Shaping a minibinder against Hsp15

The surface we are looking at runs from the end of a helix, across some short strands and their connecting loops, and out to the tip of the chain. It belongs to the heat shock protein Hsp15 from Alphaproteobacteria, and it mixes glycines and nonpolar side chains with charged ones. Covering it is a minibinder of 75 residues. Every structure and binding effect here is a model prediction, so experiments might tell a different story.

Here is the target: MPPPEPSGGEDAAWQRLDKFLFHARFVKTRGVAARLVAAGGVRINRQITEKPHARLRPGDVLTLALPQGVQVVRVVALGARRGPAAEARRLYEVVAED

And here is the starting binder: QFKRMSRRSVRIFLDMLIEYVKRAIKRAKKGKMSKRKKRRVLRNARERLKRLKKQGLFPDKVRKAERLIKELESL

Modelled complex:
């Protein structure tokens, strides 16, 4: 059983990968996030992670194999919720884009 | 309309597919992969490779992915 996730918000030490992908609006649902991760569609720091509950921290770099192309982003902050697009955009910075 | 992937995206997708299959081979060799999980990985890898082959890029990487998929199937 994975350890409990810390309390959400700006003070969290880490966040589940699938939750971050949903909060940052890279995918429309947590279910889509989990399937993308399980199918090897996400790297954390250049390594494929197949676990949707993998721990994600500010500073980590994600490579996302999305239907529209590859996105590479650096995690800036861990969001407490799936907010509007402007709020989601503040959670990451684009490193390279396809 | 049909959307063409950039050359860079195709390269990264192929590299990620190759890595995904290599990880599965490692698990299968350690006896840590059920028949059901192996079937799912093979199905996913074949579907992804089919889409990537249509892009017409990086034939050496495509051949490498094909060889690795064959190796996984044999385990």
């Amino acid at each position: 059983m994975p350890p409990p996730e810390p309390s959400g918000g700006e003070d969290a030490a880490w966040q589940r990968l699938d939750k971050f992908l949903f909060h940052a609006r890279f995918v429309k649902t947590r279910g889509v996030a989990a399937r993308l991760v399980a199918a090897g569609g996400v790297r954390i720091n250049r390594q494929i992670t197949e676990k949707p509950h993998a721990r994600l921290r500010p500073g980590d770099v994600l490579t996302l194999a999305l239907p529209q192309g590859v996105q590479v982003v650096r995690v800036v902050a861990l969001g407490a919720r799936r907010g509007p697009a402007a709020e989601a955009r503040r959670l990451y910075e684009v490193v390279a884009e396809d | 309309q049909f959307k063409r992937m950039s050359r860079r995206s195709v390269r990264i997708f192929l590299d990620m597919l190759i890595e995904y299959v290599k990880r599965a081979i490692k698990r299968a060799k350690k006896g840590k992969m059920s028949k059901r999980k192996k079937r799912r990985v093979l199905r996913n890898a074949r579907e992804r490779l089919k889409r990537l082959k249509k892009q017409g890029l990086f034939p050496d990487k495509v051949r490498k992915a094909e060889r690795l998929i064959k190796e996984l199937e044999s385990l």

The binder's first helix lies along this surface. At one end, its S9, I12 and F13 gather around target V70. In the middle, binder M16 rests on target G41, V42, R43 and A65. Farther along, binder E19 pairs with target R43, binder Y20 covers target A39 and G40, and binder R23 and R27 pair with target E50. A script chooses the mutations, and each design is built on the best one so far, which I'll call the parent sequence.

We begin with R48K, in the binder's second helix. Where this mutation is made, predicted affinity climbs sharply. The arginine donates a hydrogen bond to the backbone of target A39, and the lysine does the same, while elsewhere binder F13 loses touch with target G69. The slimmer lysine may fit more easily, but the contacts don't explain so large a gain. K48 becomes part of the parent sequence.

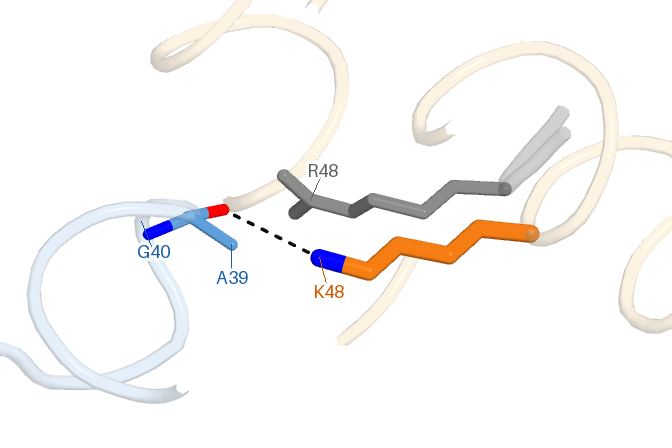
Binder R48K beside target A39 and G40, with the old side chain in gray, the new one in orange and target residues in blue. These views use one predicted model apiece and draw its polar contacts as dashes; the text counts only contacts that most of the models share.

Next is S9Y, early in the first helix. Relative to the parent sequence, it makes a much poorer predicted binder. The serine sits against target V70 and hydrogen bonds to its backbone, whereas the tyrosine design cannot be placed reliably on the target. A short side chain reaching the backbone implies close quarters, probably too close for an aromatic ring. We keep S9.

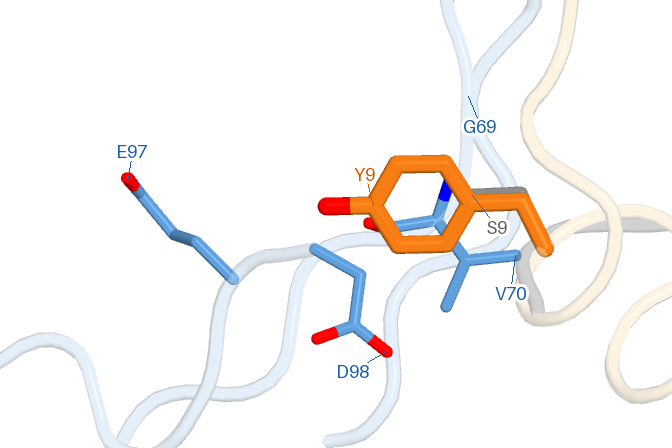
Binder S9Y, overlaid on the parent's pose, with target G69, V70, E97 and D98.

Now move to the middle of that helix. When you put M16I into the binder, modelled affinity falls steeply. The methionine spreads over target G41, V42, R43, I48 and A65, and with isoleucine no convincing complex emerges. Both are hydrophobic, but isoleucine branches near the backbone and presumably cannot follow this surface as a long, flexible chain can. M16 stays.

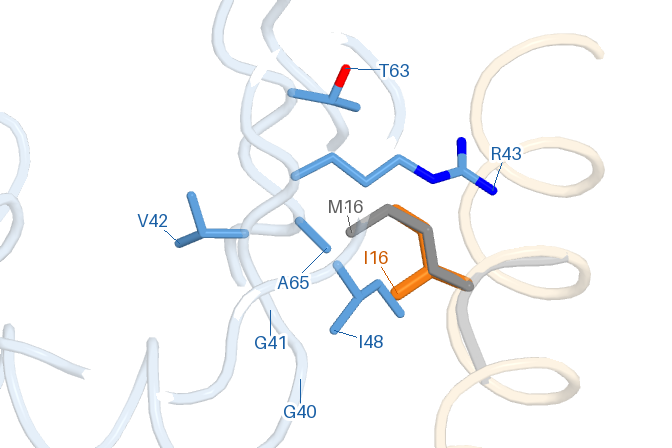
Binder M16I, overlaid on the parent's pose, among target G41, V42, R43, I48 and A65.

One position earlier, we have D15A. Think of it as a major downgrade to predicted binding. The aspartate only grazes target R43, yet without it the binder's position becomes uncertain. Its negative charge may help a very basic binder approach that arginine, though so faint a contact is not enough to explain the result. We keep the aspartate.

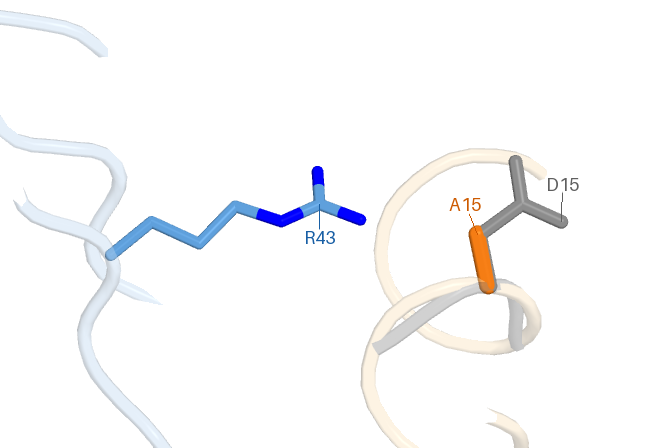
Binder D15A, overlaid on the parent's pose, near target R43.

Farther along the first helix comes R23L. With it installed, the design is expected to prove an inferior binder. The arginine lies against target I48 and forms a salt bridge with target E50. Leucine preserves the nonpolar contact with I48 but has no charge to offer E50, which is the likely cost. The parent sequence stands.

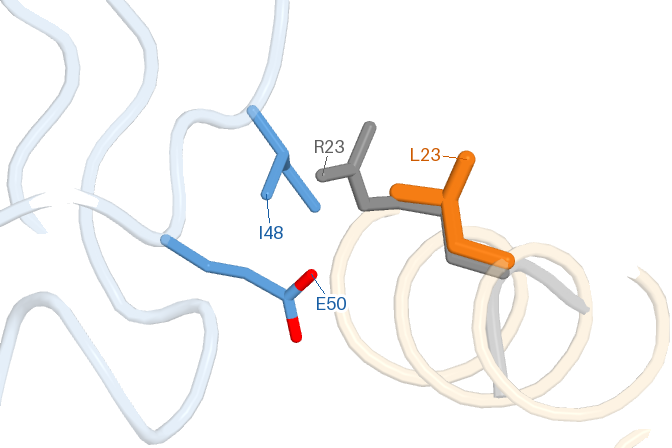
Binder R23L with target I48 and E50.

Back toward the start of the helix, consider F13L. After this mutation, computed affinity is about the same. Leucine meets target A65 and V70 just as phenylalanine does, so the ring seems dispensable. Elsewhere, binder R23 gains a hydrogen bond to the backbone of target I48, and binder M16 loses contact with target A65. The mutation is not carried forward.

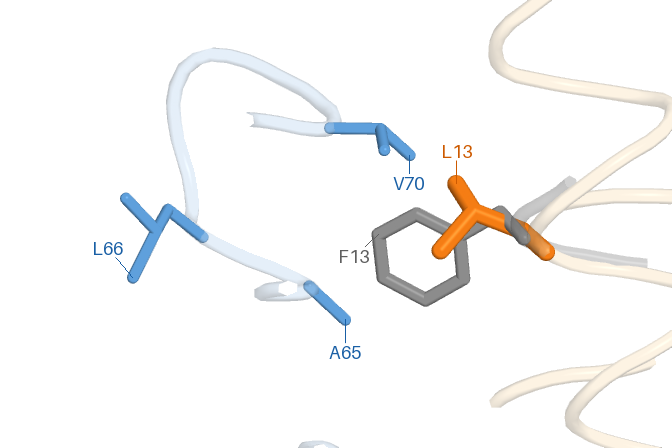
Binder F13L with target A65, L66 and V70.

K32E reverses a charge in the loop between the binder's first and second helices. Where it is made, predicted affinity is essentially preserved. Neither the lysine nor the glutamate has a lasting contact with the target, which probably explains the indifference. We stay with K32.

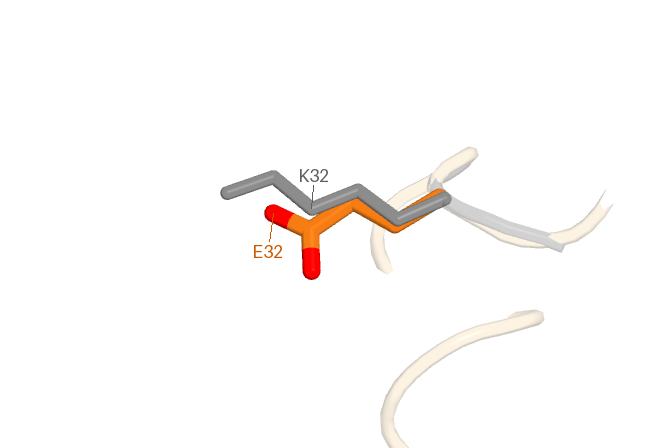
Binder K32E, with no target residue near enough to draw.

Returning to the first helix, take I12F. Relative to the parent sequence, this gives a far poorer binder in the model. The isoleucine rests on target V70, but the phenylalanine turns up against target V32, R35, L36 and A39, with the binder docked differently. My reading is that the ring fits badly in the original arrangement, and its new hydrophobic contacts do not compensate. I12 is retained.

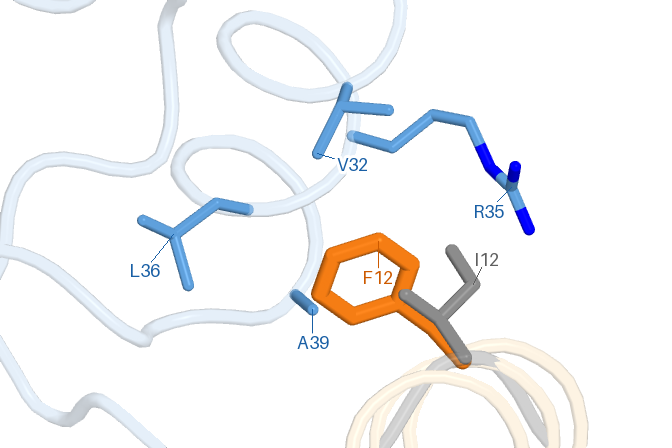
Binder I12F, with the parent overlaid on the variant's pose, beside target V32, R35, L36 and A39.

Here are two first-helix mutations together. When you put S9T+Y20I into the binder, predicted affinity falls a long way. In the parent, S9 bonds to the backbone of target V70, and Y20 lies over target A39, G40 and E50. The new design has no dependable docking geometry. Threonine's extra methyl could crowd the backbone, or isoleucine could be a poor substitute for a flat ring, and we can't separate the two. Neither is kept.

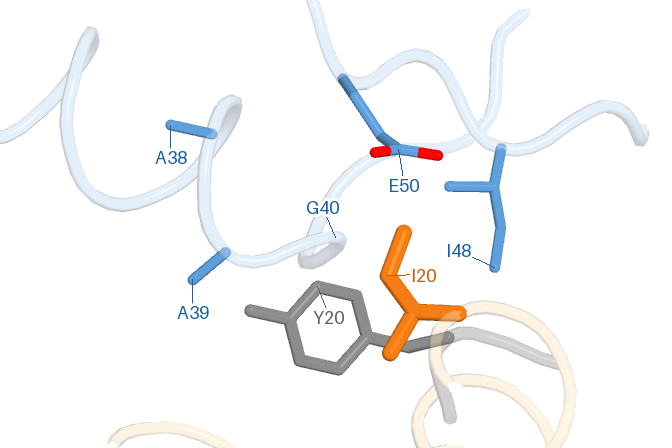
Binder Y20I with target A38, A39, G40, I48 and E50.

Now we revisit binder position 23 with R23Y. Think of this as a severe downgrade to modelled binding. Arginine contacts target I48 and pairs with target E50, while tyrosine leaves the binding mode unresolved. Leucine and tyrosine both remove the positive charge, suggesting that the salt bridge matters, and the rigid ring may add a problem of fit. R23 remains.

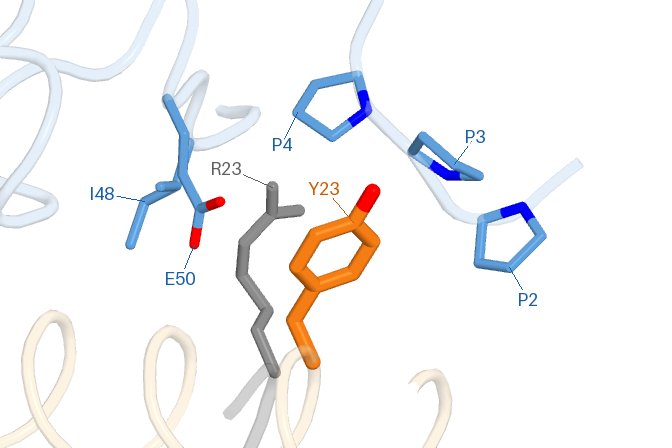
Binder R23Y with target P2, P3, P4, I48 and E50.

M5Y+Y20R changes the binder's opening loop along with its first helix. With the pair installed, we expect a greatly inferior binder. In the parent, M5 touches target G69 and Y20 covers the patch around target G40, but the new side chains cannot be located with confidence. Arginine might look attractive so near target E50, yet both designs that replace Y20 fare badly. That hints at a need for the ring, although each carries another mutation. We drop the pair.

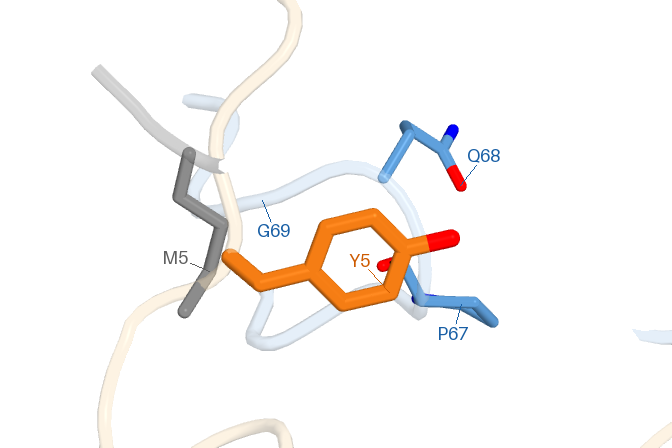
Binder M5Y with target P67, Q68 and G69.

At the center of the interface, we try M16F. After this mutation, predicted affinity is much lower. The methionine's broad contact around target V42 and R43 gives way to a complex with no trustworthy arrangement. Since both a branched and an aromatic replacement do poorly, the site seems to ask for methionine's shape and flexibility as well as its hydrophobicity. The parent sequence is unchanged.

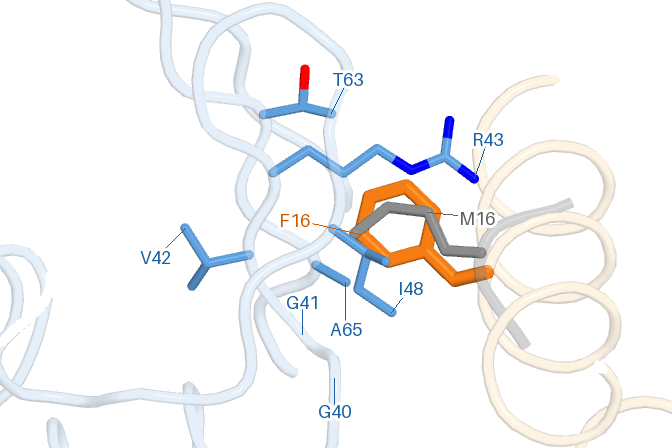
Binder M16F, overlaid on the parent's pose, among target G41, V42, R43, I48 and A65.

Right next door is L17A. Where this mutation is made, computed affinity climbs. Neither leucine nor alanine makes steady contact with the target, but binder Y20 gains a hydrogen bond to the backbone of target A38, and binder K48 now nestles against target A39. Removing bulk may let the two helices settle better onto the end of the target's helix. A17 joins K48 in the parent sequence.

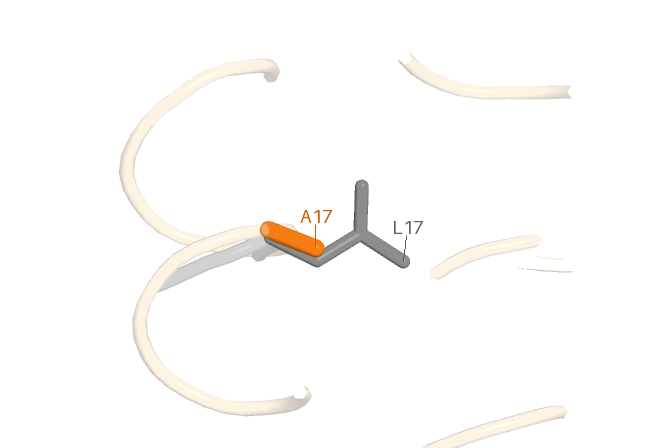
Binder L17A, with no target residue near enough to draw.

Then we have K3I+F13M, in the opening loop and the first helix. Relative to the parent sequence, the pair makes a better predicted binder. K3 has no stable partner on the target, whereas I3 leans on target P67, a natural match between nonpolar side chains. M13 keeps phenylalanine's contacts with target A65 and V70 and trades target L66 for G69. Either mutation could be responsible, and both go into the parent sequence.

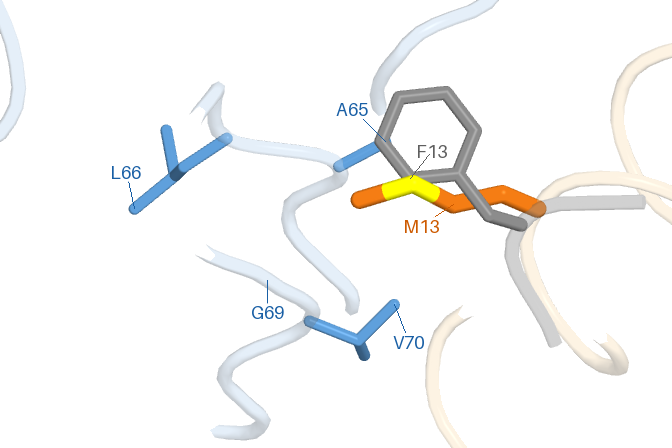
Binder F13M with target A65, L66, G69 and V70.

Also in the opening loop is S6K. When you put it into the binder, modelled affinity roughly holds. The serine hydrogen bonds to target D98, and the lysine, despite its complementary charge, finds no lasting contact. D98 ends the target chain and may be too mobile for that bond to be worth much. We leave S6 in place.

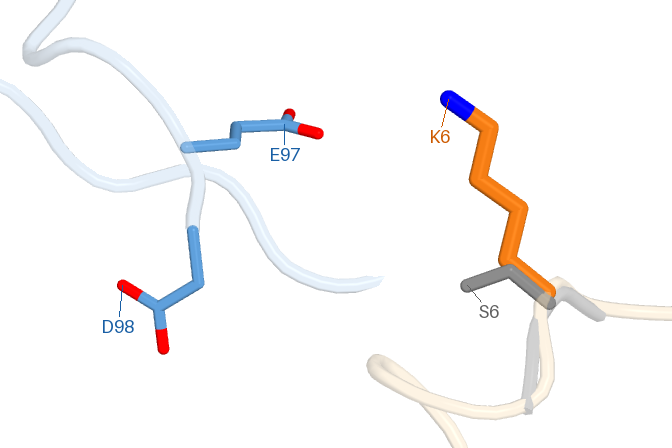
Binder S6K with target E97 and D98.

S9R+N44M puts one mutation in the first helix and one in the second. Think of it as a large downgrade to predicted binding. In the parent, S9 fits against target G69 and V70, hydrogen bonding to the V70 backbone and to target D98, while N44 touches target A39. The new design has no well-defined place on the target. Crowding at position 9 would agree with what we saw for tyrosine, but N44M may contribute too. Both are set aside.

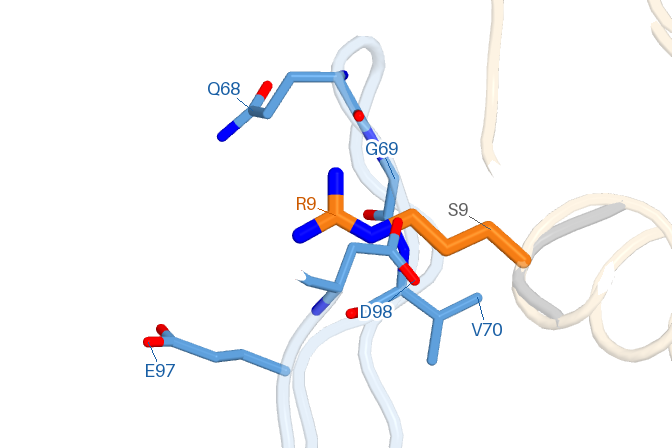
Binder S9R, overlaid on the parent's pose, with target Q68, G69, V70, E97 and D98.

We return to binder position 13 with M13S. After this mutation, expected affinity is much the same. The methionine lies on target A65, G69 and V70, while serine merely brushes A65 and V70, and binder I3 picks up target Q68. Position 13 appears tolerant, which points toward K3I as the source of the earlier paired gain without proving it. The parent keeps M13.

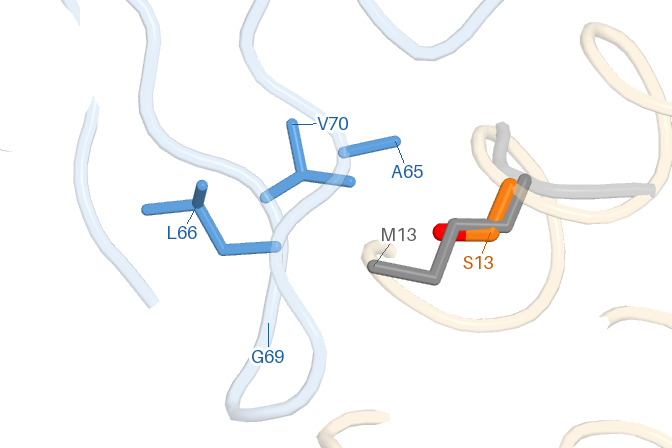
Binder M13S with target A65, L66, G69 and V70.

Now take S6T, in the opening loop. With it installed, the design is predicted to be a roughly equivalent binder. Threonine gives up the serine's contact with target D98, and binder R8 and S9 also lose their salt bridge and hydrogen bond to that residue. Shedding all this at little cost suggests again that D98 contributes little. S6 stays.

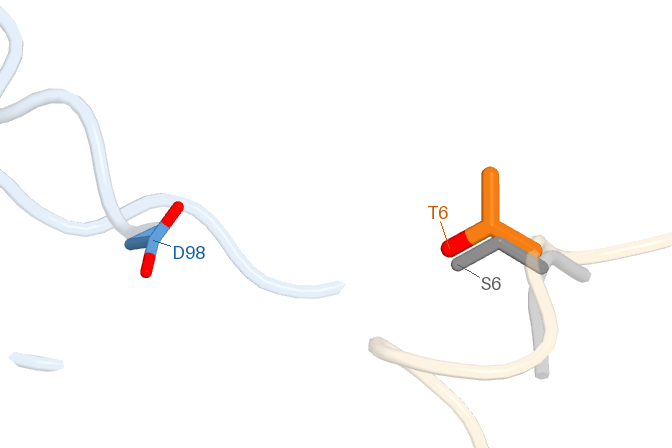
Binder S6T with target D98.

The best design overall is therefore K3I+F13M+L17A+R48K. It is predicted to bind far better than the starting binder, and its interface is modelled with confidence.

Here is its sequence: QFIRMSRRSVRIMLDMAIEYVKRAIKRAKKGKMSKRKKRRVLRNAREKLKRLKKQGLFPDKVRKAERLIKELESL

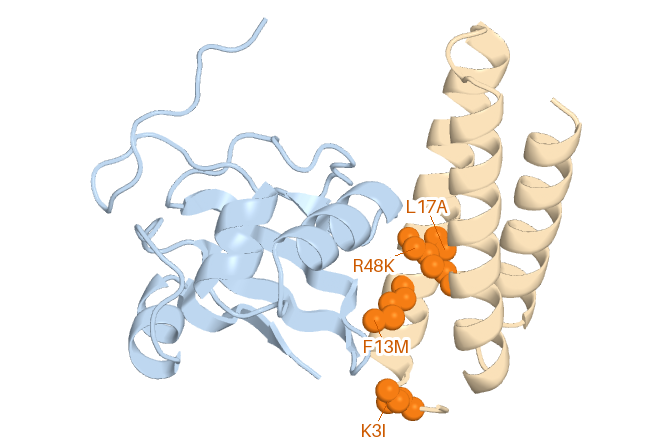
The whole final complex, with the target in pale blue, the binder in pale orange and side chains that differ from the start as orange spheres.

So what does this target want? The predictions favor a binder helix with a small serine at 9 to reach the backbone of target V70, an isoleucine at 12 beside that valine, and a flexible methionine at 16 across the central strands. They favor an aspartate at 15 near target R43, an arginine at 23 for target E50 and, less certainly, a tyrosine at 20 over target A39 and G40. Binder E19 and R27 supply further salt bridges, though their importance is untested.

Around that core, the predictions prefer lysine at binder position 48 against target A39, a small alanine at 17, and possibly a nonpolar residue at 3 for target P67. Binder positions 6, 13 and 32 tolerate the substitutions tried, and bonds to target D98 look optional. What the predictions advise against is bulk at binder position 9, an aromatic ring at 12, a branched or aromatic side chain at 16, and removing the charge at 15 or 23.